# Designing a minibinder for a ubiquitin-like domain

The target is the ubiquitin-like domain of *Xenopus laevis* homocysteine-responsive endoplasmic reticulum-resident ubiquitin-like domain member 2 protein.

Target sequence: VTLVIKAPNQKYDDQTINCFLDWTVEKLKSHLSKVYPSKPSAKDQRLVYSGKLLLDHLLLKDVLRKQDEYHMVHLVCASR

Starting binder sequence: MRRLVREFLRNIDGGSERQAREMVDVGAAIMIMYFNSMGEYRKARRVRRIVRRVLREKGESKEAKKEIFRRFLRVLN

In silico complex, binder last:
Amino acid sequence: VTLVIKAPNQKYDDQTINCFLDWTVEKLKSHLSKVYPSKPSAKDQRLVYSGKLLLDHLLLKDVLRKQDEYHMVHLVCASR
Amino acid sequence: MRRLVREFLRNIDGGSERQAREMVDVGAAIMIMYFNSMGEYRKARRVRRIVRRVLREKGESKEAKKEIFRRFLRVLN
Repeated sequence: VTLVIKAPNQKYDDQTINCFLDWTVEKLKSHLSKVYPSKPSAKDQRLVYSGKLLLDHLLLKDVLRKQDEYHMVHLVCASR
Repeated sequence: MRRLVREFLRNIDGGSERQAREMVDVGAAIMIMYFNSMGEYRKARRVRRIVRRVLREKGESKEAKKEIFRRFLRVLN
């Protein structure tokens, strides 16, 4: 499954991330802490998908819409 | 940006009160980052003022939080 990670301040170009539907949101945040340009700590990350805040315990298969080919997710880092 | 704010507004009733507060915090952060990146510093400060003022005047209800997002749309206009 392909996610497109967007920064609200447009400081970084959109980042395309491949992930698996059996990941939790927590796992996704851990992955982004390693691969997203700013290396944001998982605890500082807030992910927004379709106007919903993604909670750490949710599975991606339960939150992502199947009809989308690419899933647009906004990454918001709390101060830092 | 307006679409993102409208999506938040549509979704605020579907979550818990804790989730609604977090949506306001995240939504405000997004707006502030957006305006600062464009050099619109007065609008970024207005976003902060809107959150503070509405919560002080109308409390912590979901209705108050929805009002915050409606005012965000006006700032984006």

Every structure and every effect on binding described here is a computed prediction, not a measurement.

## 1. S37D

Does S37D weaken predicted binding to the target? No, it is about unchanged, so the starting design stays. The change adds a negative charge to the binder's second helix, but neither version can be placed reliably on the target.

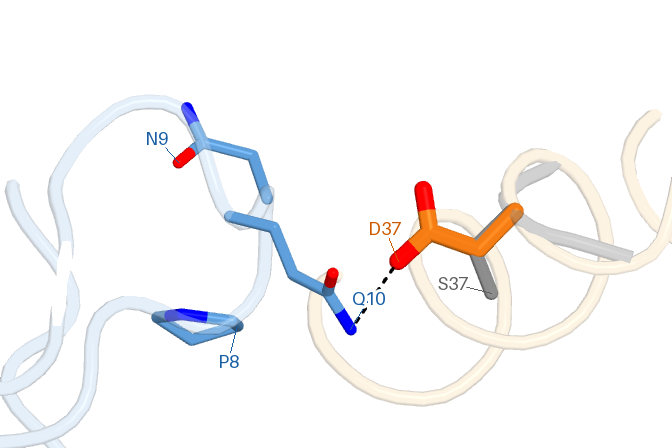
S37D near target P8, N9 and Q10, with the old binder overlaid on the new pose (old side chain gray, new one orange, target residues blue). The close-ups each come from a single predicted structure, whose polar contacts are dashed; the text counts only contacts that most of the models share.

## 2. E7L+M33Y

Does E7L+M33Y strengthen the binder's hold? No, predicted binding stays roughly where it was, and neither change is kept. The first helix trades an acid for leucine and the second gains an aromatic ring, yet the binding position remains uncertain.

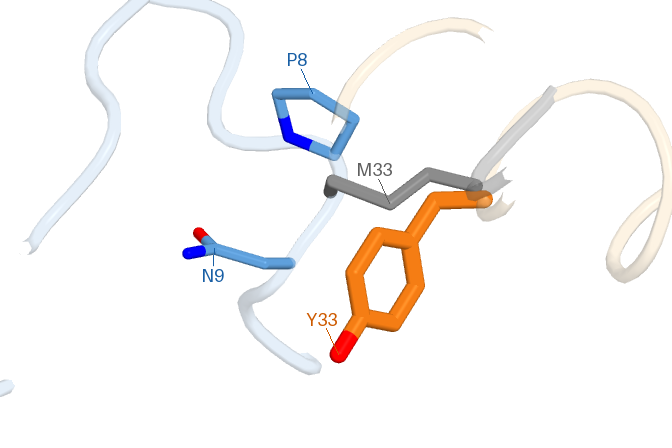
M33Y near target P8 and N9, with the old binder overlaid on the new pose.

## 3. E22F+Y34Q

How does E22F+Y34Q stack up against the best design so far? It falls behind in predicted binding and is dropped. The second helix swaps a charge for a ring at 22 and a ring for an amide at 34. There are no dependable contacts to explain the loss.

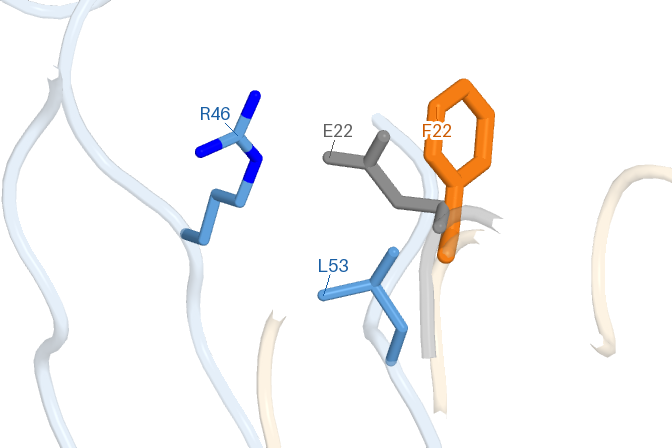
E22F with target R46 and L53.

## 4. V26Q+M33L

Does V26Q+M33L hurt binding? Yes, it is predicted to, so the pair is discarded. On the second helix, a small nonpolar side chain becomes longer and polar, while methionine becomes branched leucine. Neither change can be singled out, and the modelled complex is too uncertain to offer a cause.

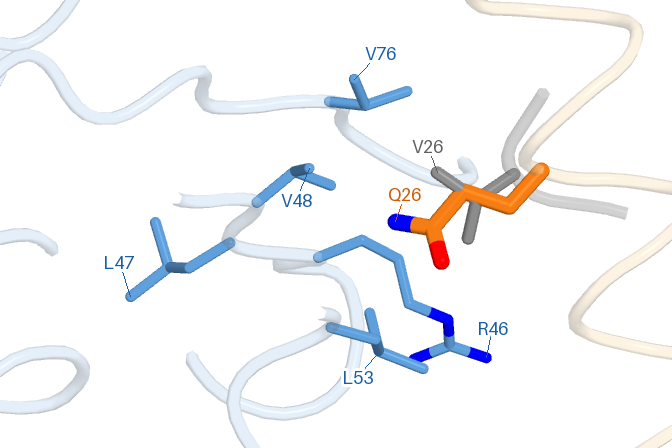
V26Q with target R46, L47, V48, L53 and V76.

## 5. F8G+N11E

Does the F8G+N11E candidate hold the target as well as before? No, its predicted hold is weaker, and it is set aside. Glycine removes a ring and may loosen the first helix, while glutamate adds charge. Either could matter, but no trustworthy contacts settle the question.

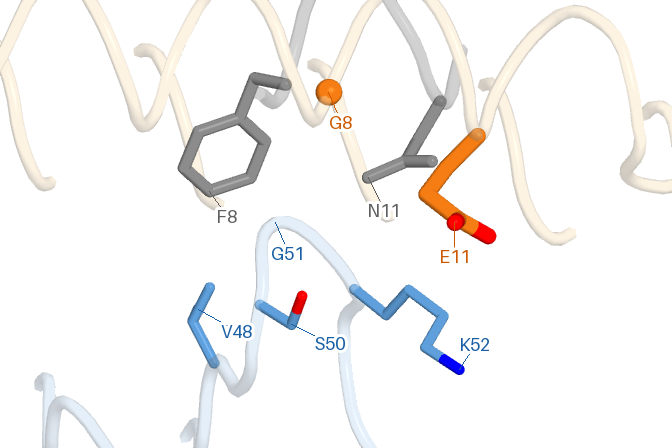
F8G+N11E with target V48, S50, G51 and K52.

## 6. M33T

True or false: would M33T outperform the best design so far? False, the two roughly tie in predicted binding, and methionine stays. A short polar side chain at this second-helix position leaves the binder's placement unresolved.

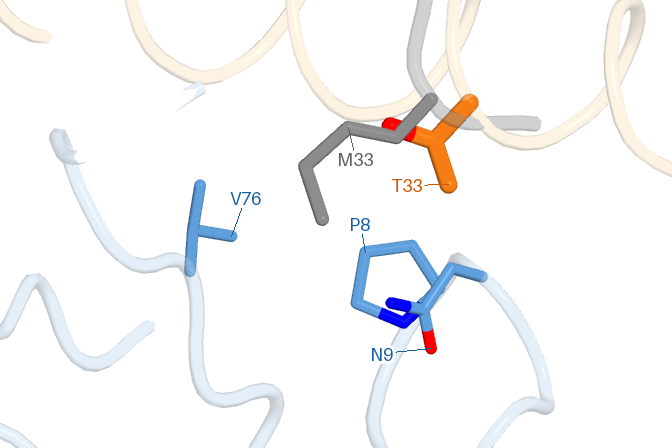
M33T with target P8, N9 and V76.

## 7. N11Q

Does N11Q make this a weaker binder? Yes, the prediction is weaker, so asparagine remains. Glutamine keeps the amide but extends it one carbon farther from the first helix. With neither complex well defined, the reason for the decline is unclear.

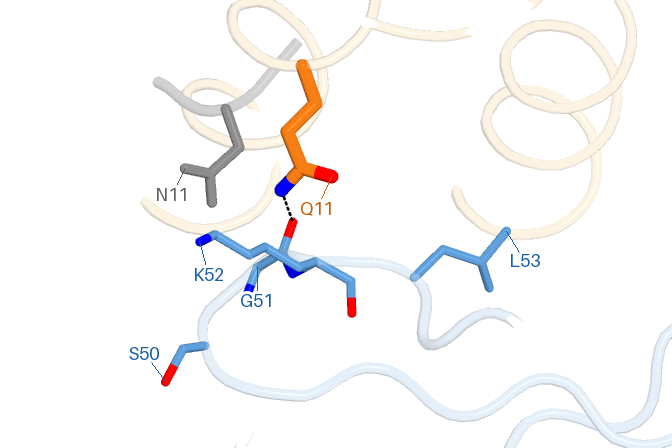
N11Q with target S50, G51, K52 and L53.

## 8. S37A

Does S37A tighten the binder's grip? No, computed binding hardly moves, and the change is not adopted. Alanine removes a hydroxyl and generally suits a helix, but the binder still finds no clear seat on the target.

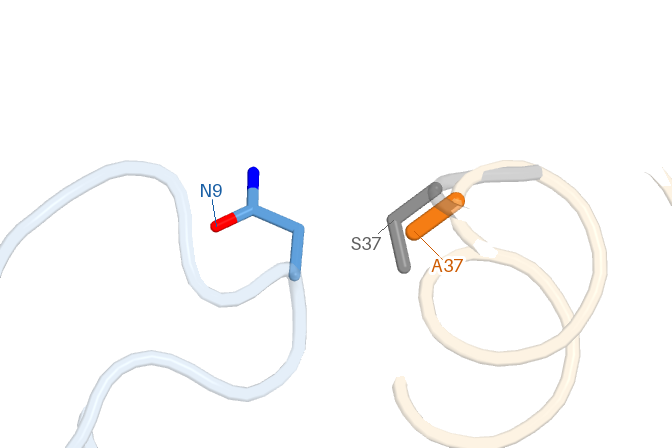
S37A with target N9.

## 9. N11T

Where does N11T stand against the best design so far? Behind it in predicted binding, so the starting design remains. Contacts are again too uncertain to interpret. Since both longer glutamine and branched threonine fare worse, this first-helix position may need asparagine's particular shape as well as its polarity.

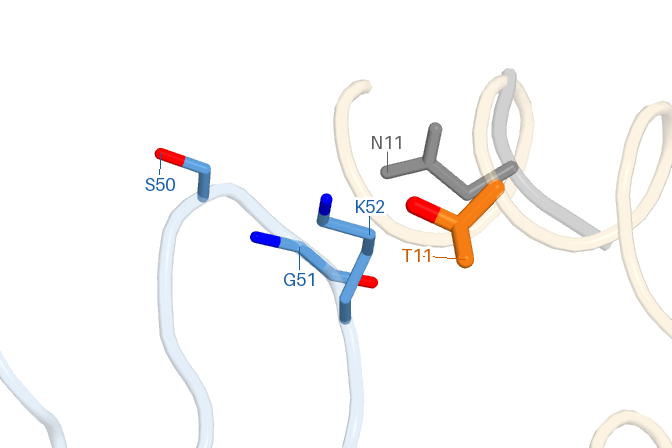
N11T with target S50, G51 and K52.

## 10. L4F+I30V

Does L4F+I30V harm binding? No, predicted binding is essentially unchanged, and the pair is left behind. Adding nonpolar bulk to the first helix while trimming it from the second yields no convincing arrangement against the target.

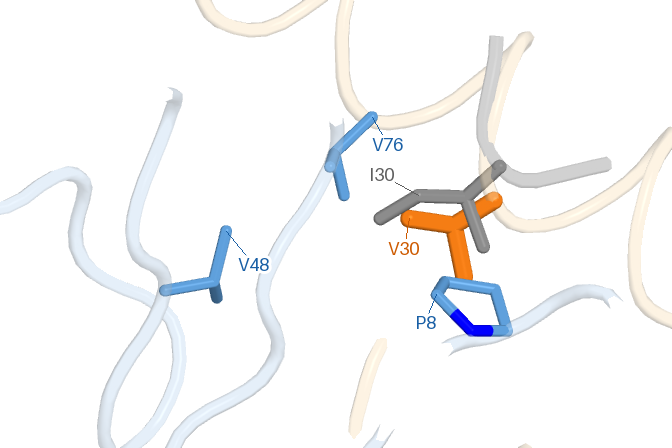
I30V with target P8, V48 and V76.

## 11. M33Q

Does the M33Q candidate still hold on as well as before? Yes, and it is predicted to do better, becoming the best design so far. Where the methionine version has no settled placement, Q33 on the second helix now rests against target loop residues P8 and N9. Threonine brings no such gain, suggesting that this site favors reach combined with a polar tip.

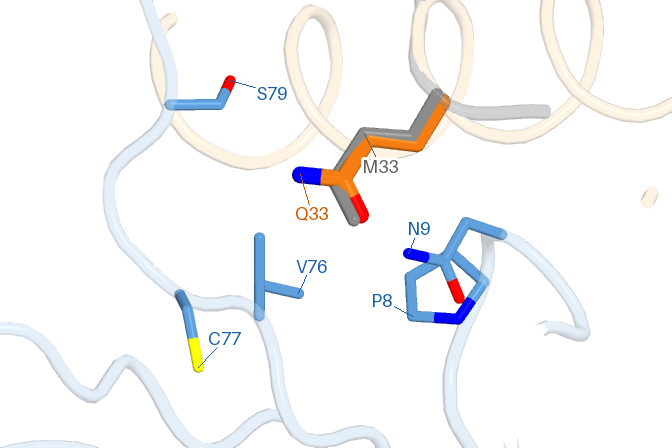
M33Q with target P8, N9, V76, C77 and S79.

## 12. I30Y+Y34R

True or false: would adding I30Y+Y34R beat the best design so far? True, predicted binding improves, and both second-helix changes carry forward. Binder I30 lies against target P8 and V76, and the larger Y30 keeps both while reaching H74. Binder Y34 only grazes target P8 and Q10, whereas R34 presses against them.

The ring may cover more of the target's strand surface, and flexible arginine may fit the loop better, but their contributions cannot be separated. The gain comes even though binder N11 loses its packing with target K52, and binder Q33 with target N9.

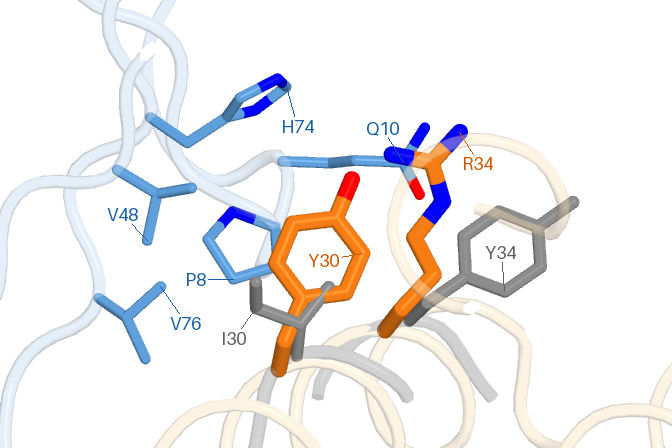
I30Y+Y34R with target P8, Q10, V48, H74 and V76.

## 13. G15E

Does G15E make the design a weaker binder? No, it is predicted to be a stronger one, and the change is kept. In a binder loop, G15 has no consistent target contact, while E15 just brushes target K52. Elsewhere, binder L4 now meets target V48, and binder F8 and M23 meet target L53.

Attraction between opposite charges may help, or replacing glycine may steady the loop. The faint direct contact is unlikely to be the whole explanation.

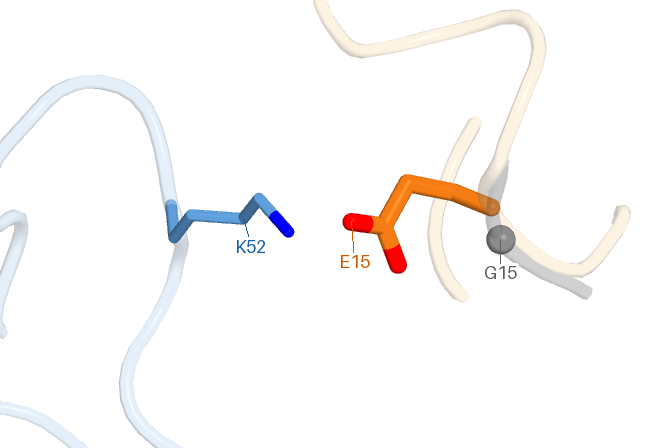
G15E with target K52.

## 14. Q19I

Does Q19I strengthen the hold on the target? Yes, modelled binding is stronger, and this candidate becomes the best design so far. On the second helix, Q19 only skims target L53 and L55, whereas I19 nestles against L55. A nonpolar side chain probably suits that leucine better than an amide does, even though binder F8 loses its contact with target L53.

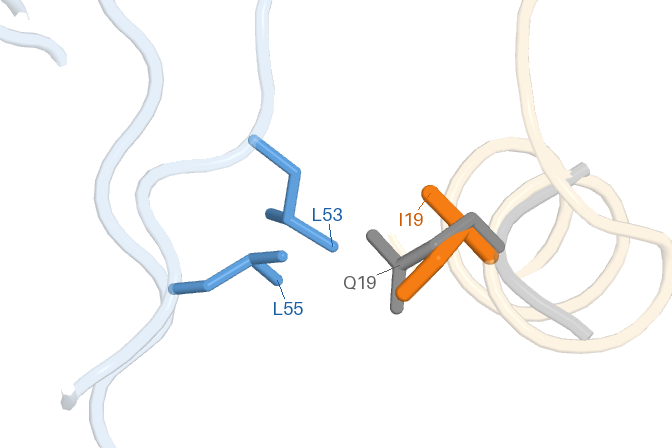
Q19I with target L53 and L55.

## 15. V26T

How does V26T compare with the best design so far? It is roughly level in predicted binding, so valine stays. From the second helix, both side chains sit against target R46, L53 and V76. Threonine has nearly valine's branched shape, which may be why its hydroxyl is tolerated.

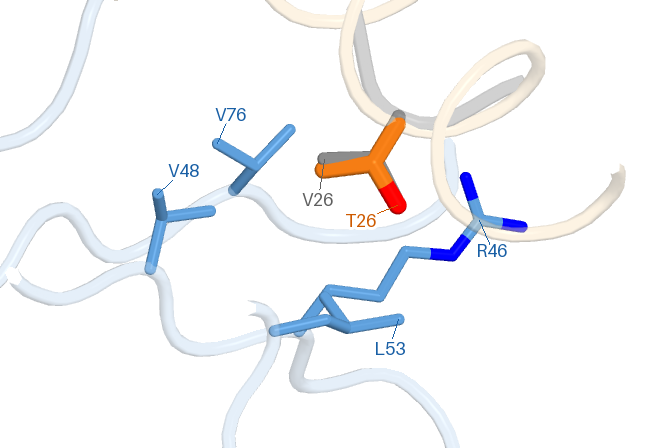
V26T with target R46, V48, L53 and V76.

## 16. F8N

Does F8N hurt binding? Yes, predicted binding is far worse, and the change is rejected. F8 on the first helix lies against target V48 and G51, but with asparagine there, the binder can no longer be placed reliably. A small polar amide probably cannot replace the ring's broad nonpolar surface.

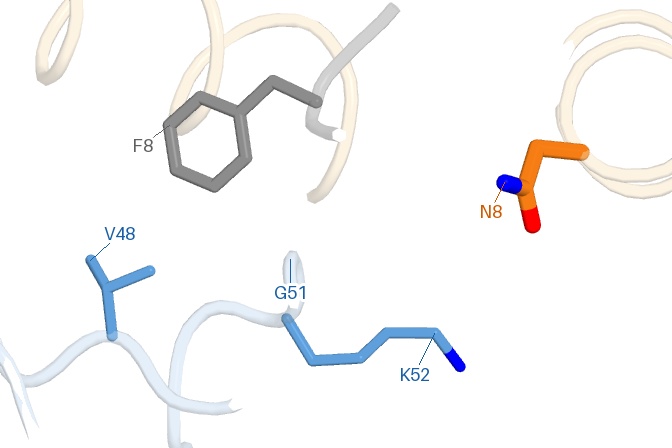
F8N near target V48, G51 and K52, with the candidate overlaid on the earlier design's pose.

## The final design and what the target wants

The best design overall carries M33Q+I30Y+Y34R+G15E+Q19I. It is predicted to bind far better than the start, with a confidently modelled interface.

Final sequence: MRRLVREFLRNIDGESERIAREMVDVGAAYMIQRFNSMGEYRKARRVRRIVRRVLREKGESKEAKKEIFRRFLRVLN

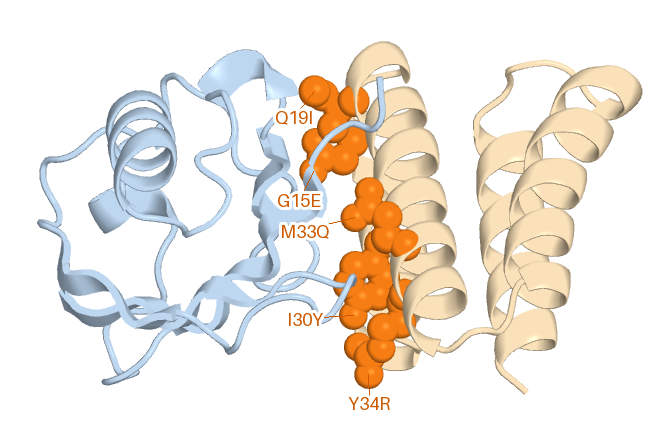
The final complex, with the target pale blue, the binder pale orange and side chains that differ from the start as orange spheres.

On the binder's first helix, the predictions favor a large nonpolar ring at 8 against target V48 and G51, alongside binder L4 against target V48 and H74. Binder E7 and N11 both form hydrogen bonds to the backbone of target G51, and N11 also leans on target K52. That geometry may explain the preference for asparagine.

On the second helix, they favor a nonpolar side chain at 19 for target L55 and a compact branched one at 26, valine or threonine, for target R46, L53 and V76. Between them, the binder's acidic E22 forms a salt bridge with target R46. In the preceding binder loop, glutamate is preferred to glycine at 15.

Farther along, binder Y30, Q33 and R34 gather around target P8. The aromatic Y30 and long, basic R34 are supported as a pair, and also reach target V76 and Q10 respectively. Glutamine at 33 helps on its own, and in the final model it forms a hydrogen bond to the backbone of target C77. Binder S37 touches target N9 and bonds to Q10, though its replacements are tested only before the binder has a settled placement.

The predictions argue most strongly against trading binder F8 for a small polar residue, and also against lengthening or branching N11. Removing the acid at 22 or placing a long polar side chain at 26 deserves caution too, although that evidence comes only from paired changes.